The target is the mono-oxygenase ydhR from Paracoccus, or possibly one domain of it: MQMIAHYTIRDEATFRAAFDADAEDRGLNGLSLLQLWREEATSIWALFSVSDAKAARAYLDGGARVFDSQAGVTARSHHFVETA

The starting binder is a nanobody (VHH) of 120 residues: QVQLQESGGGLVQAGGSLRLSCAASGSIYSIYTLGWYRQAPGKQRELVAAIKNGRVYFYANSVKGRFTISRDNAANTVYLQMNSLKPEDTAVYYCNVYVIDRGGSYDEYWGQGTQVTVSS

Predicted complex (target, then binder):
């Protein structure tokens, strides 16, 4: 299972510092980064492998909101996906 | 309810040091993060340093190696030791806390801020 996330952000440098610092906490909740893309200056996409979908969903509804605030994320979406 | 009281700001020469303190009081069930933000006039507020679940979580690149965040668990107090201060560190520094209530909701609290001014 994988998850695709999109972030609308205020500033890429701040986002990247906070995003890198959040890697351990994401990993404890079953999210491991596979790829990070810049679509535009304020539009970032990420692909994660998902080892625990229940823990990942709980994290995204809880502690990840703290990450969003610290990283300057103004909007986030996420989609859990399987290989077709 | 949670109240935050910052202290330790002031005027200091470039190259000098200051230690900021933030004491948290009130009805605290569980602390998720404790940290420091700063805002210079005309600039966006930025996260400087943070502790999550008792461990240092984050330092802004502009302060790494110069600033150290720490916590006194017994006193619910977070500190920011600021060494090798530069004029660009001049800002109002804010203490920030995320707490988790008994129902699992995350609540955010801010202090009123303490001014740090670094003269050249």

The site is almost entirely helical. One stretch of the target presents the small side chains of A17, A18 and A21 alongside the acidic D22, E24 and D25. Another presents G62, G63 and V66 alongside the polar R65, S69 and Q70. In the starting design, CDR2 meets the first stretch, CDR3 meets the second, and Y32 of CDR1 spans both. Numbering is sequential along each chain and follows no antibody scheme. All structures and outcomes here are predicted by a model, and none has been checked by experiment. Each mutant is compared with its parent, the best design up to that point.

The first mutant, Y106F in CDR3, ranks about level with the parent, which is retained. Tyrosine and phenylalanine both lie against target G62, G63 and V66, so the hydroxyl appears to add little to what the ring provides.

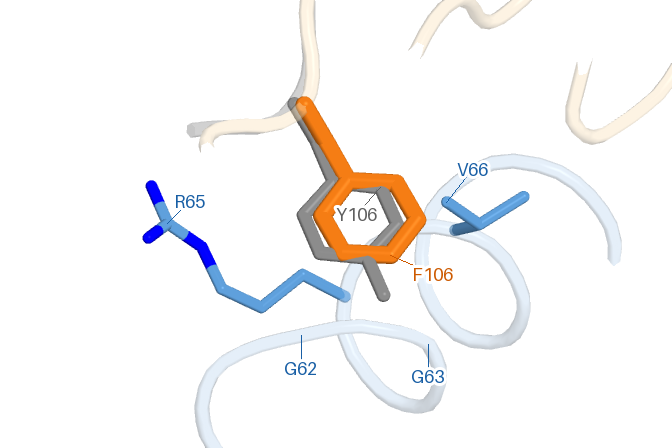
Y106F beside target G62, G63, R65 and V66, with the old side chain in gray, the new one in orange and the target's residues in blue. Throughout, dashed lines are the polar contacts of just the one model drawn; the text follows the consensus of the predictions, so the two can differ.

With F58V in CDR2 and Y106N in CDR3, the binder is far less likely to bind, by the model. In the parent, F58 covers target A17, A18 and A21, while Y106 covers the glycine and valine patch. The mutant cannot be placed reliably on the target. Both changes replace a broad ring with a short side chain and may bury less surface, but their effects cannot be separated.

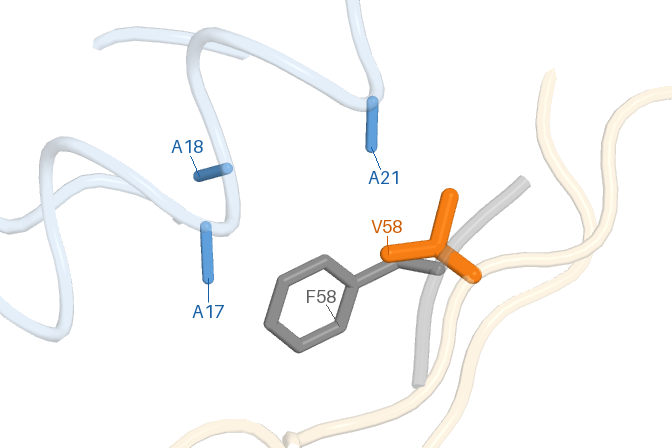
F58V overlaid on the parent's pose, with target A17, A18 and A21.

Pairing Y32W in CDR1 with R55I in CDR2 gives a mutant that ranks far worse. The parent's Y32 hydrogen-bonds to target D25 and touches G63 and V66, whereas its R55 has no persistent partner. No dependable complex emerges for the mutant. Tryptophan may be too bulky here, or the loss of a positive charge may matter near an acidic surface.

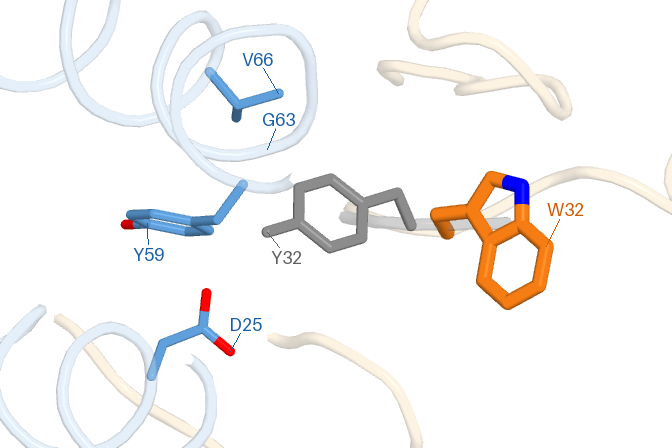
Y32W superimposed on the parent's pose, near target D25, G63 and V66.

The combination of Y57N in CDR2 with Y98F and Y106Q in CDR3 underperforms heavily in silico. In the parent, Y57 rests on target A21 and D22 and hydrogen-bonds to the latter, while Y98 rests on target V66 and hydrogen-bonds to S69. The changes remove the rings at 57 and 106 and the hydroxyl at 98. Any of these losses could contribute, and the mutant's placement is too uncertain to say which.

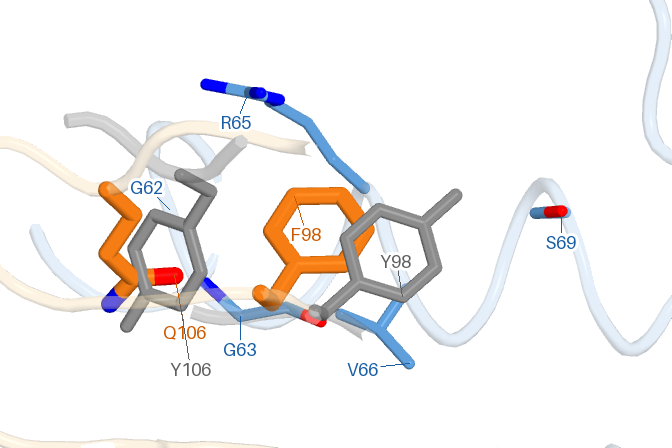
Y106Q and Y98F with target G62, G63, R65, V66 and S69.

R55E and Y57R, both in CDR2, together rank far lower and leave the binding geometry unresolved. Glutamate at 55 could be repelled by the target's acidic stretch, while arginine at 57 gives up the ring that lies on target A21 and D22. Either explanation is plausible.

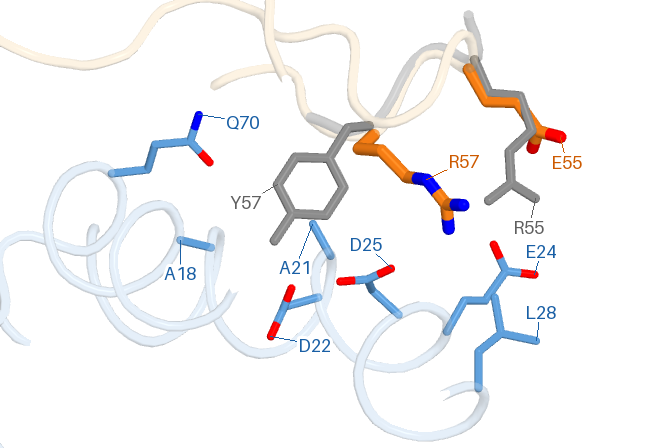
Y57R and R55E overlaid on the parent's pose, near target A21, D22, E24 and D25.

The CDR3 mutant Y98W is predicted to bind more tightly and becomes the parent. Tyrosine touches target V66 and hydrogen-bonds to S69, whereas tryptophan lies across R65, V66 and S69. New hydrogen bonds also appear, from binder E108 to target S69 and between the backbone of binder Y106 and target R65. The larger indole probably covers this helix more fully, while a neighbour takes over the polar role of the lost hydroxyl.

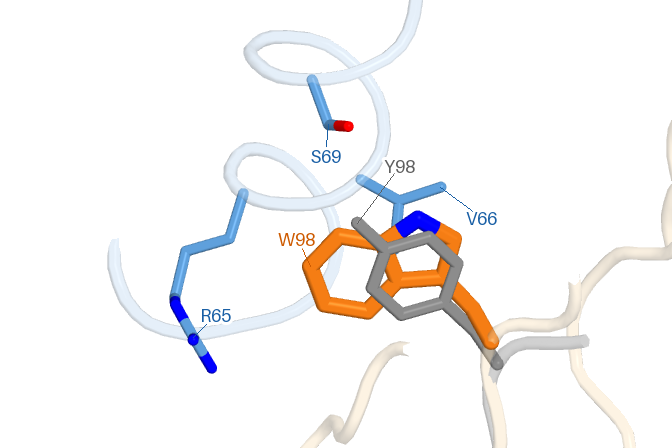
Y98W with target R65, V66 and S69.

K52I, in CDR2, makes the binder much less likely to bind, by the model. The parent's lysine forms salt bridges with target D22 and D25, and without it no convincing complex is found. Because the change is made alone, the effect belongs to this position. Isoleucine presumably leaves the target's carboxylates facing a nonpolar group with no compensating charge.

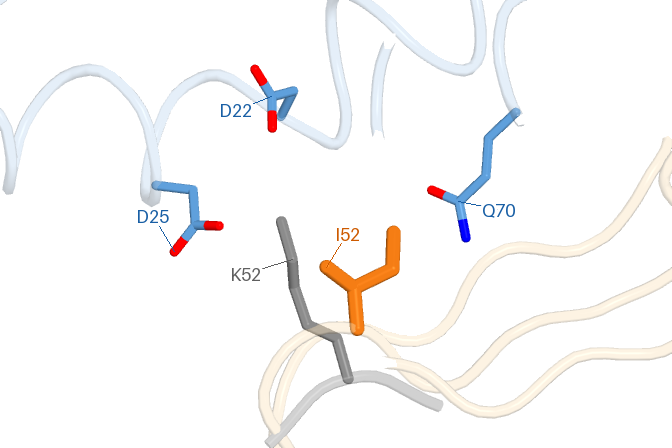
K52I with target D22, D25 and Q70.

A mutant carrying V56T and F58I in CDR2 outperforms the parent in silico, and both changes are carried forward. Binder T56 touches target A21, where valine has no steady contact, and position 58 shifts from target A17 and A18 to A17 and A21. Elsewhere, framework Y37 gains hydrogen bonds to target S69 and the backbone of Q70, and binder Y32 settles against target D25. In exchange, binder Y57 and W98 lose their packing against target A21 and S69, respectively, and the backbone bond to target R65 disappears. These scattered effects suggest that the nanobody reseats slightly, and neither change can be credited alone.

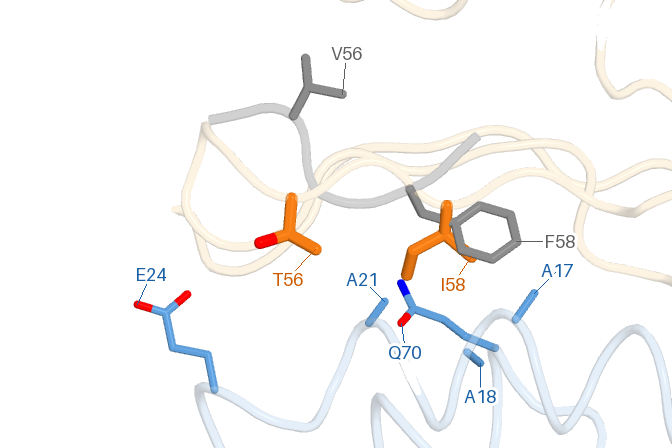
F58I and V56T near target A17, A18, A21 and E24.

Y32L in CDR1, combined with K52H and Y59I in CDR2, ranks far worse. No trustworthy structure results, but the changes remove the hydroxyl that bonds to target D25 and the lysine that pairs with D22 and D25. Binder Y59 only grazes target A17 in the parent. Histidine is shorter than lysine and mostly uncharged, which makes K52H a likely contributor, although it is not isolated here.

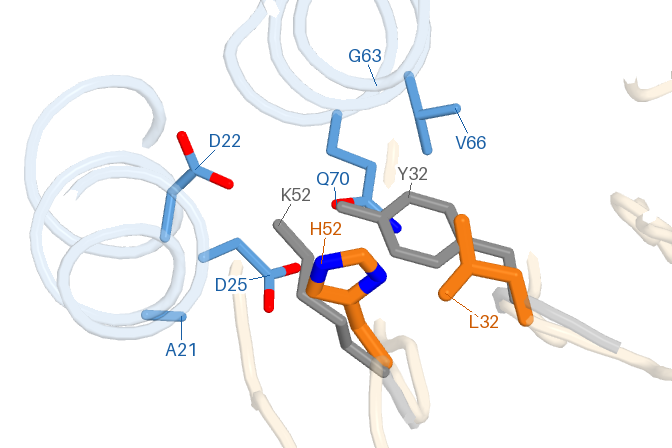
K52H and Y32L superimposed on the parent's pose, near target D22, D25, G63 and V66.

K52I is then made in the current parent, and this mutant is predicted to bind far more weakly. The lysine's salt bridges to target D22 and D25 are again forfeited, and the model settles on no clear arrangement. The dependence on this residue thus persists after the changes at 56 and 58.

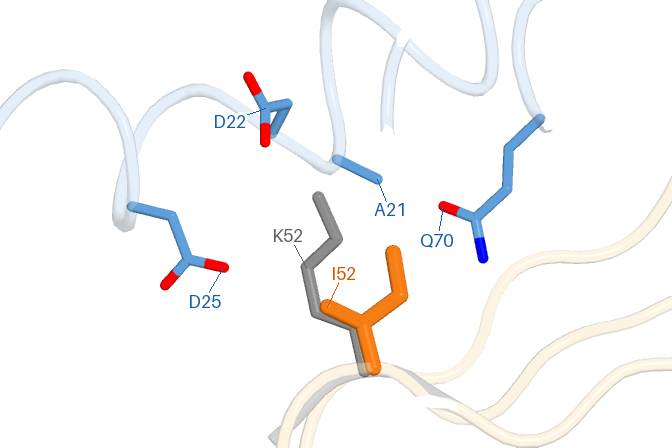
K52I with target A21, D22, D25 and Q70.

When Y59K in CDR2 accompanies Y106D in CDR3, the design ranks far lower. Binder Y59 is marginal to the parent's interface, whereas Y106 covers target G62, G63 and V66. A carboxylate would be costly to bury on that nonpolar patch, which points to Y106D, though without a reliable complex or a single mutant this remains an inference.

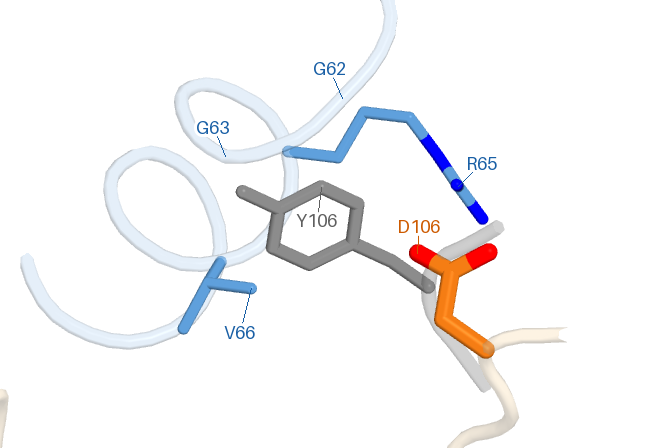
Y106D overlaid on the parent's pose, with target G62, G63, R65 and V66.

T33S and L34M in CDR1, together with Y106F in CDR3, rank better, and all three pass into the new parent. Position 33 trades contact with target V66 for a hydrogen bond to Q70, while neither residue at 34 engages the target steadily. Binder F106 keeps the tyrosine's packing and regains the backbone bond to target R65, and binder Y32 ceases to pack against target D25. Since Y106F alone is neutral in the starting design, the CDR1 changes may contribute, but the gain belongs to the set.

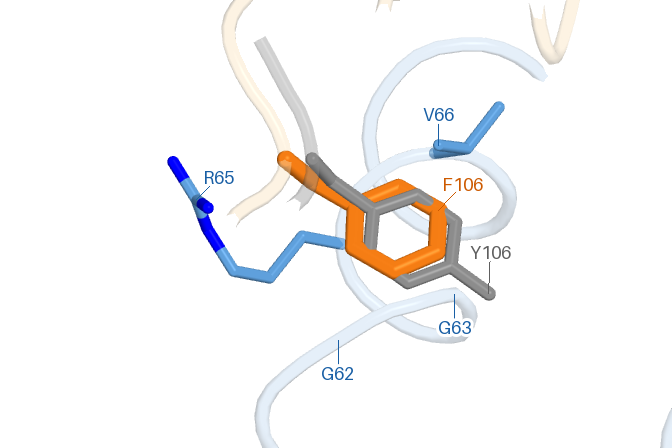
Y106F with target G62, G63, R65 and V66.

The CDR2 change A50H underperforms in silico. Alanine only brushes target Q70, whereas histidine both presses against it and hydrogen-bonds to it. Meanwhile, binder Y37 loses its packing against target S69. The contacts do not readily explain the decline, although the larger side chain may crowd this part of the interface.

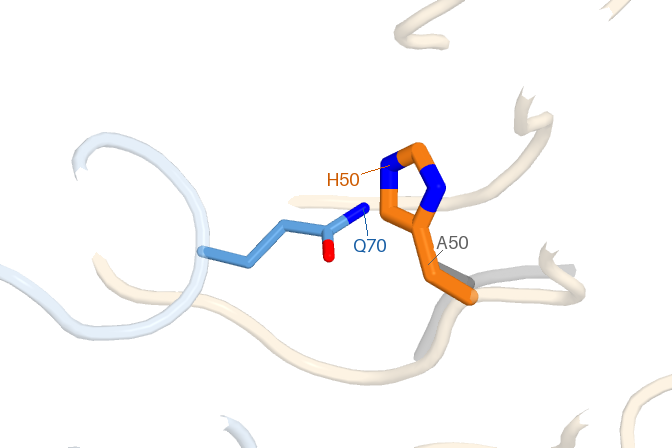
A50H with target Q70.

W98Y and F106Y restore the starting tyrosines at these CDR3 positions, and the mutant is predicted to bind more weakly. Y98 touches only target V66, giving up R65 and S69, and Y106 lacks the backbone bond to R65. Binder I58 and N61 gain contacts with target A18 and A13, respectively, while binder Q44 loses its packing against target R10. The earlier single mutants suggest that losing the tryptophan is the greater cost.

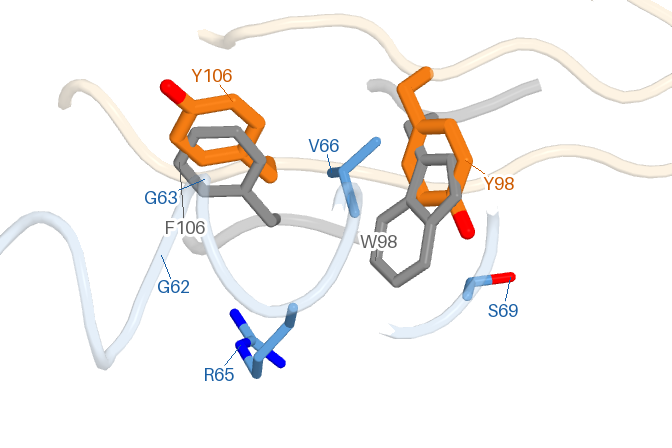
F106Y and W98Y with target G62, G63, R65, V66 and S69.

With S33N in CDR1 and W98R and F106Y in CDR3, the design ranks far worse. Its contacts cannot be assigned with confidence. Arginine replaces the indole that lies on target R65, V66 and S69 and could be repelled by R65, while asparagine may not reproduce the serine's hydrogen bond to target Q70.

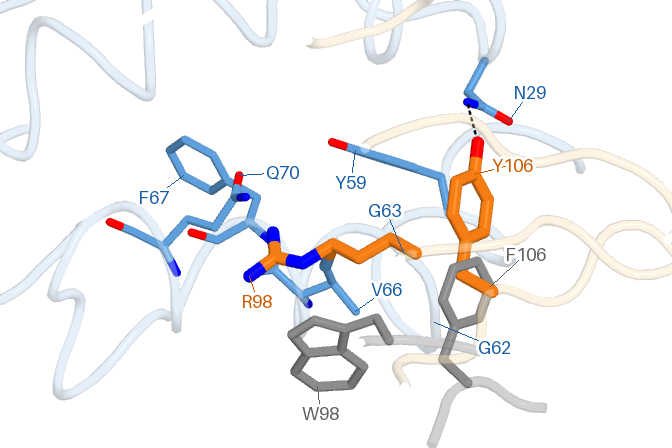
W98R and F106Y near target G62, G63, V66, F67 and Q70.

N53S, in CDR2, is about as likely to bind as the parent, by the model, and is not adopted. Asparagine and serine each hydrogen-bond to target D25, so either small polar side chain seems adequate.

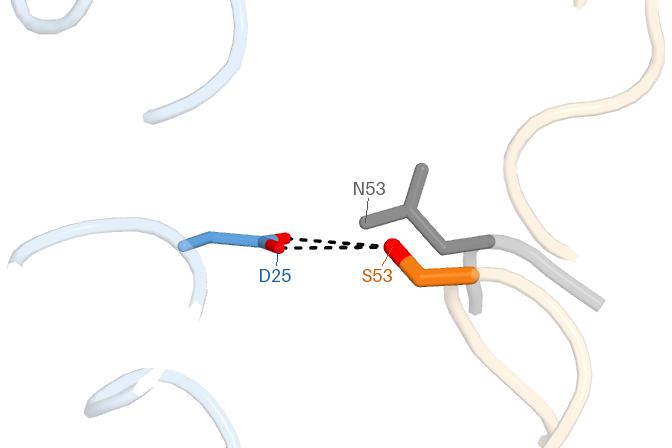
N53S with target D25.

A mutant with Y32N, T56V and F106L, one change in each CDR, performs on a par with the parent in silico and does not replace it. Binder N32 lacks the tyrosine's hydrogen bond to target D25 and scarcely reaches V66. Valine at 56 touches target A21 as threonine does. Leucine at 106 keeps the contact with target V66 and the backbone bond to R65, but no longer covers G62 and G63. Unless the changes offset one another, neither aromatic ring is essential in this background.

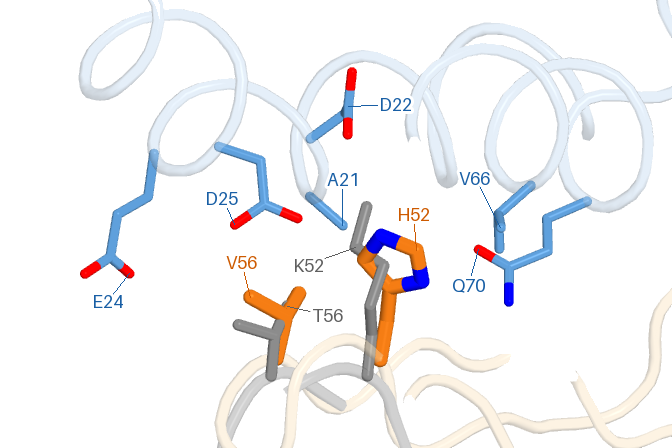

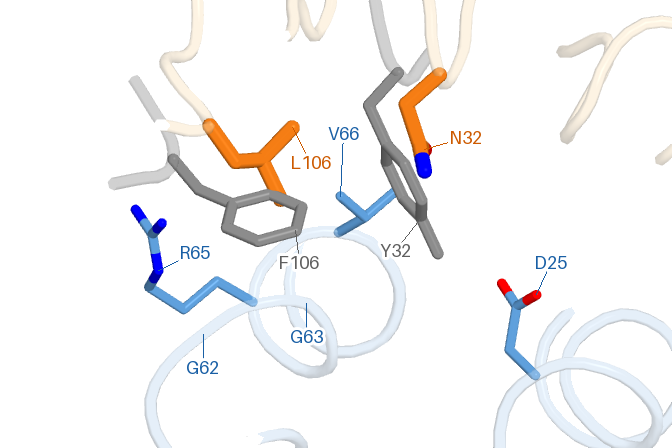

The best design overall is: QVQLQESGGGLVQAGGSLRLSCAASGSIYSIYSMGWYRQAPGKQRELVAAIKNGRTYIYANSVKGRFTISRDNAANTVYLQMNSLKPEDTAVYYCNVWVIDRGGSFDEYWGQGTQVTVSS

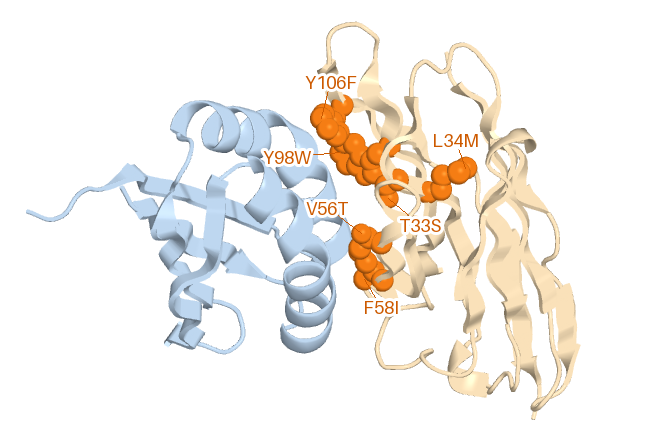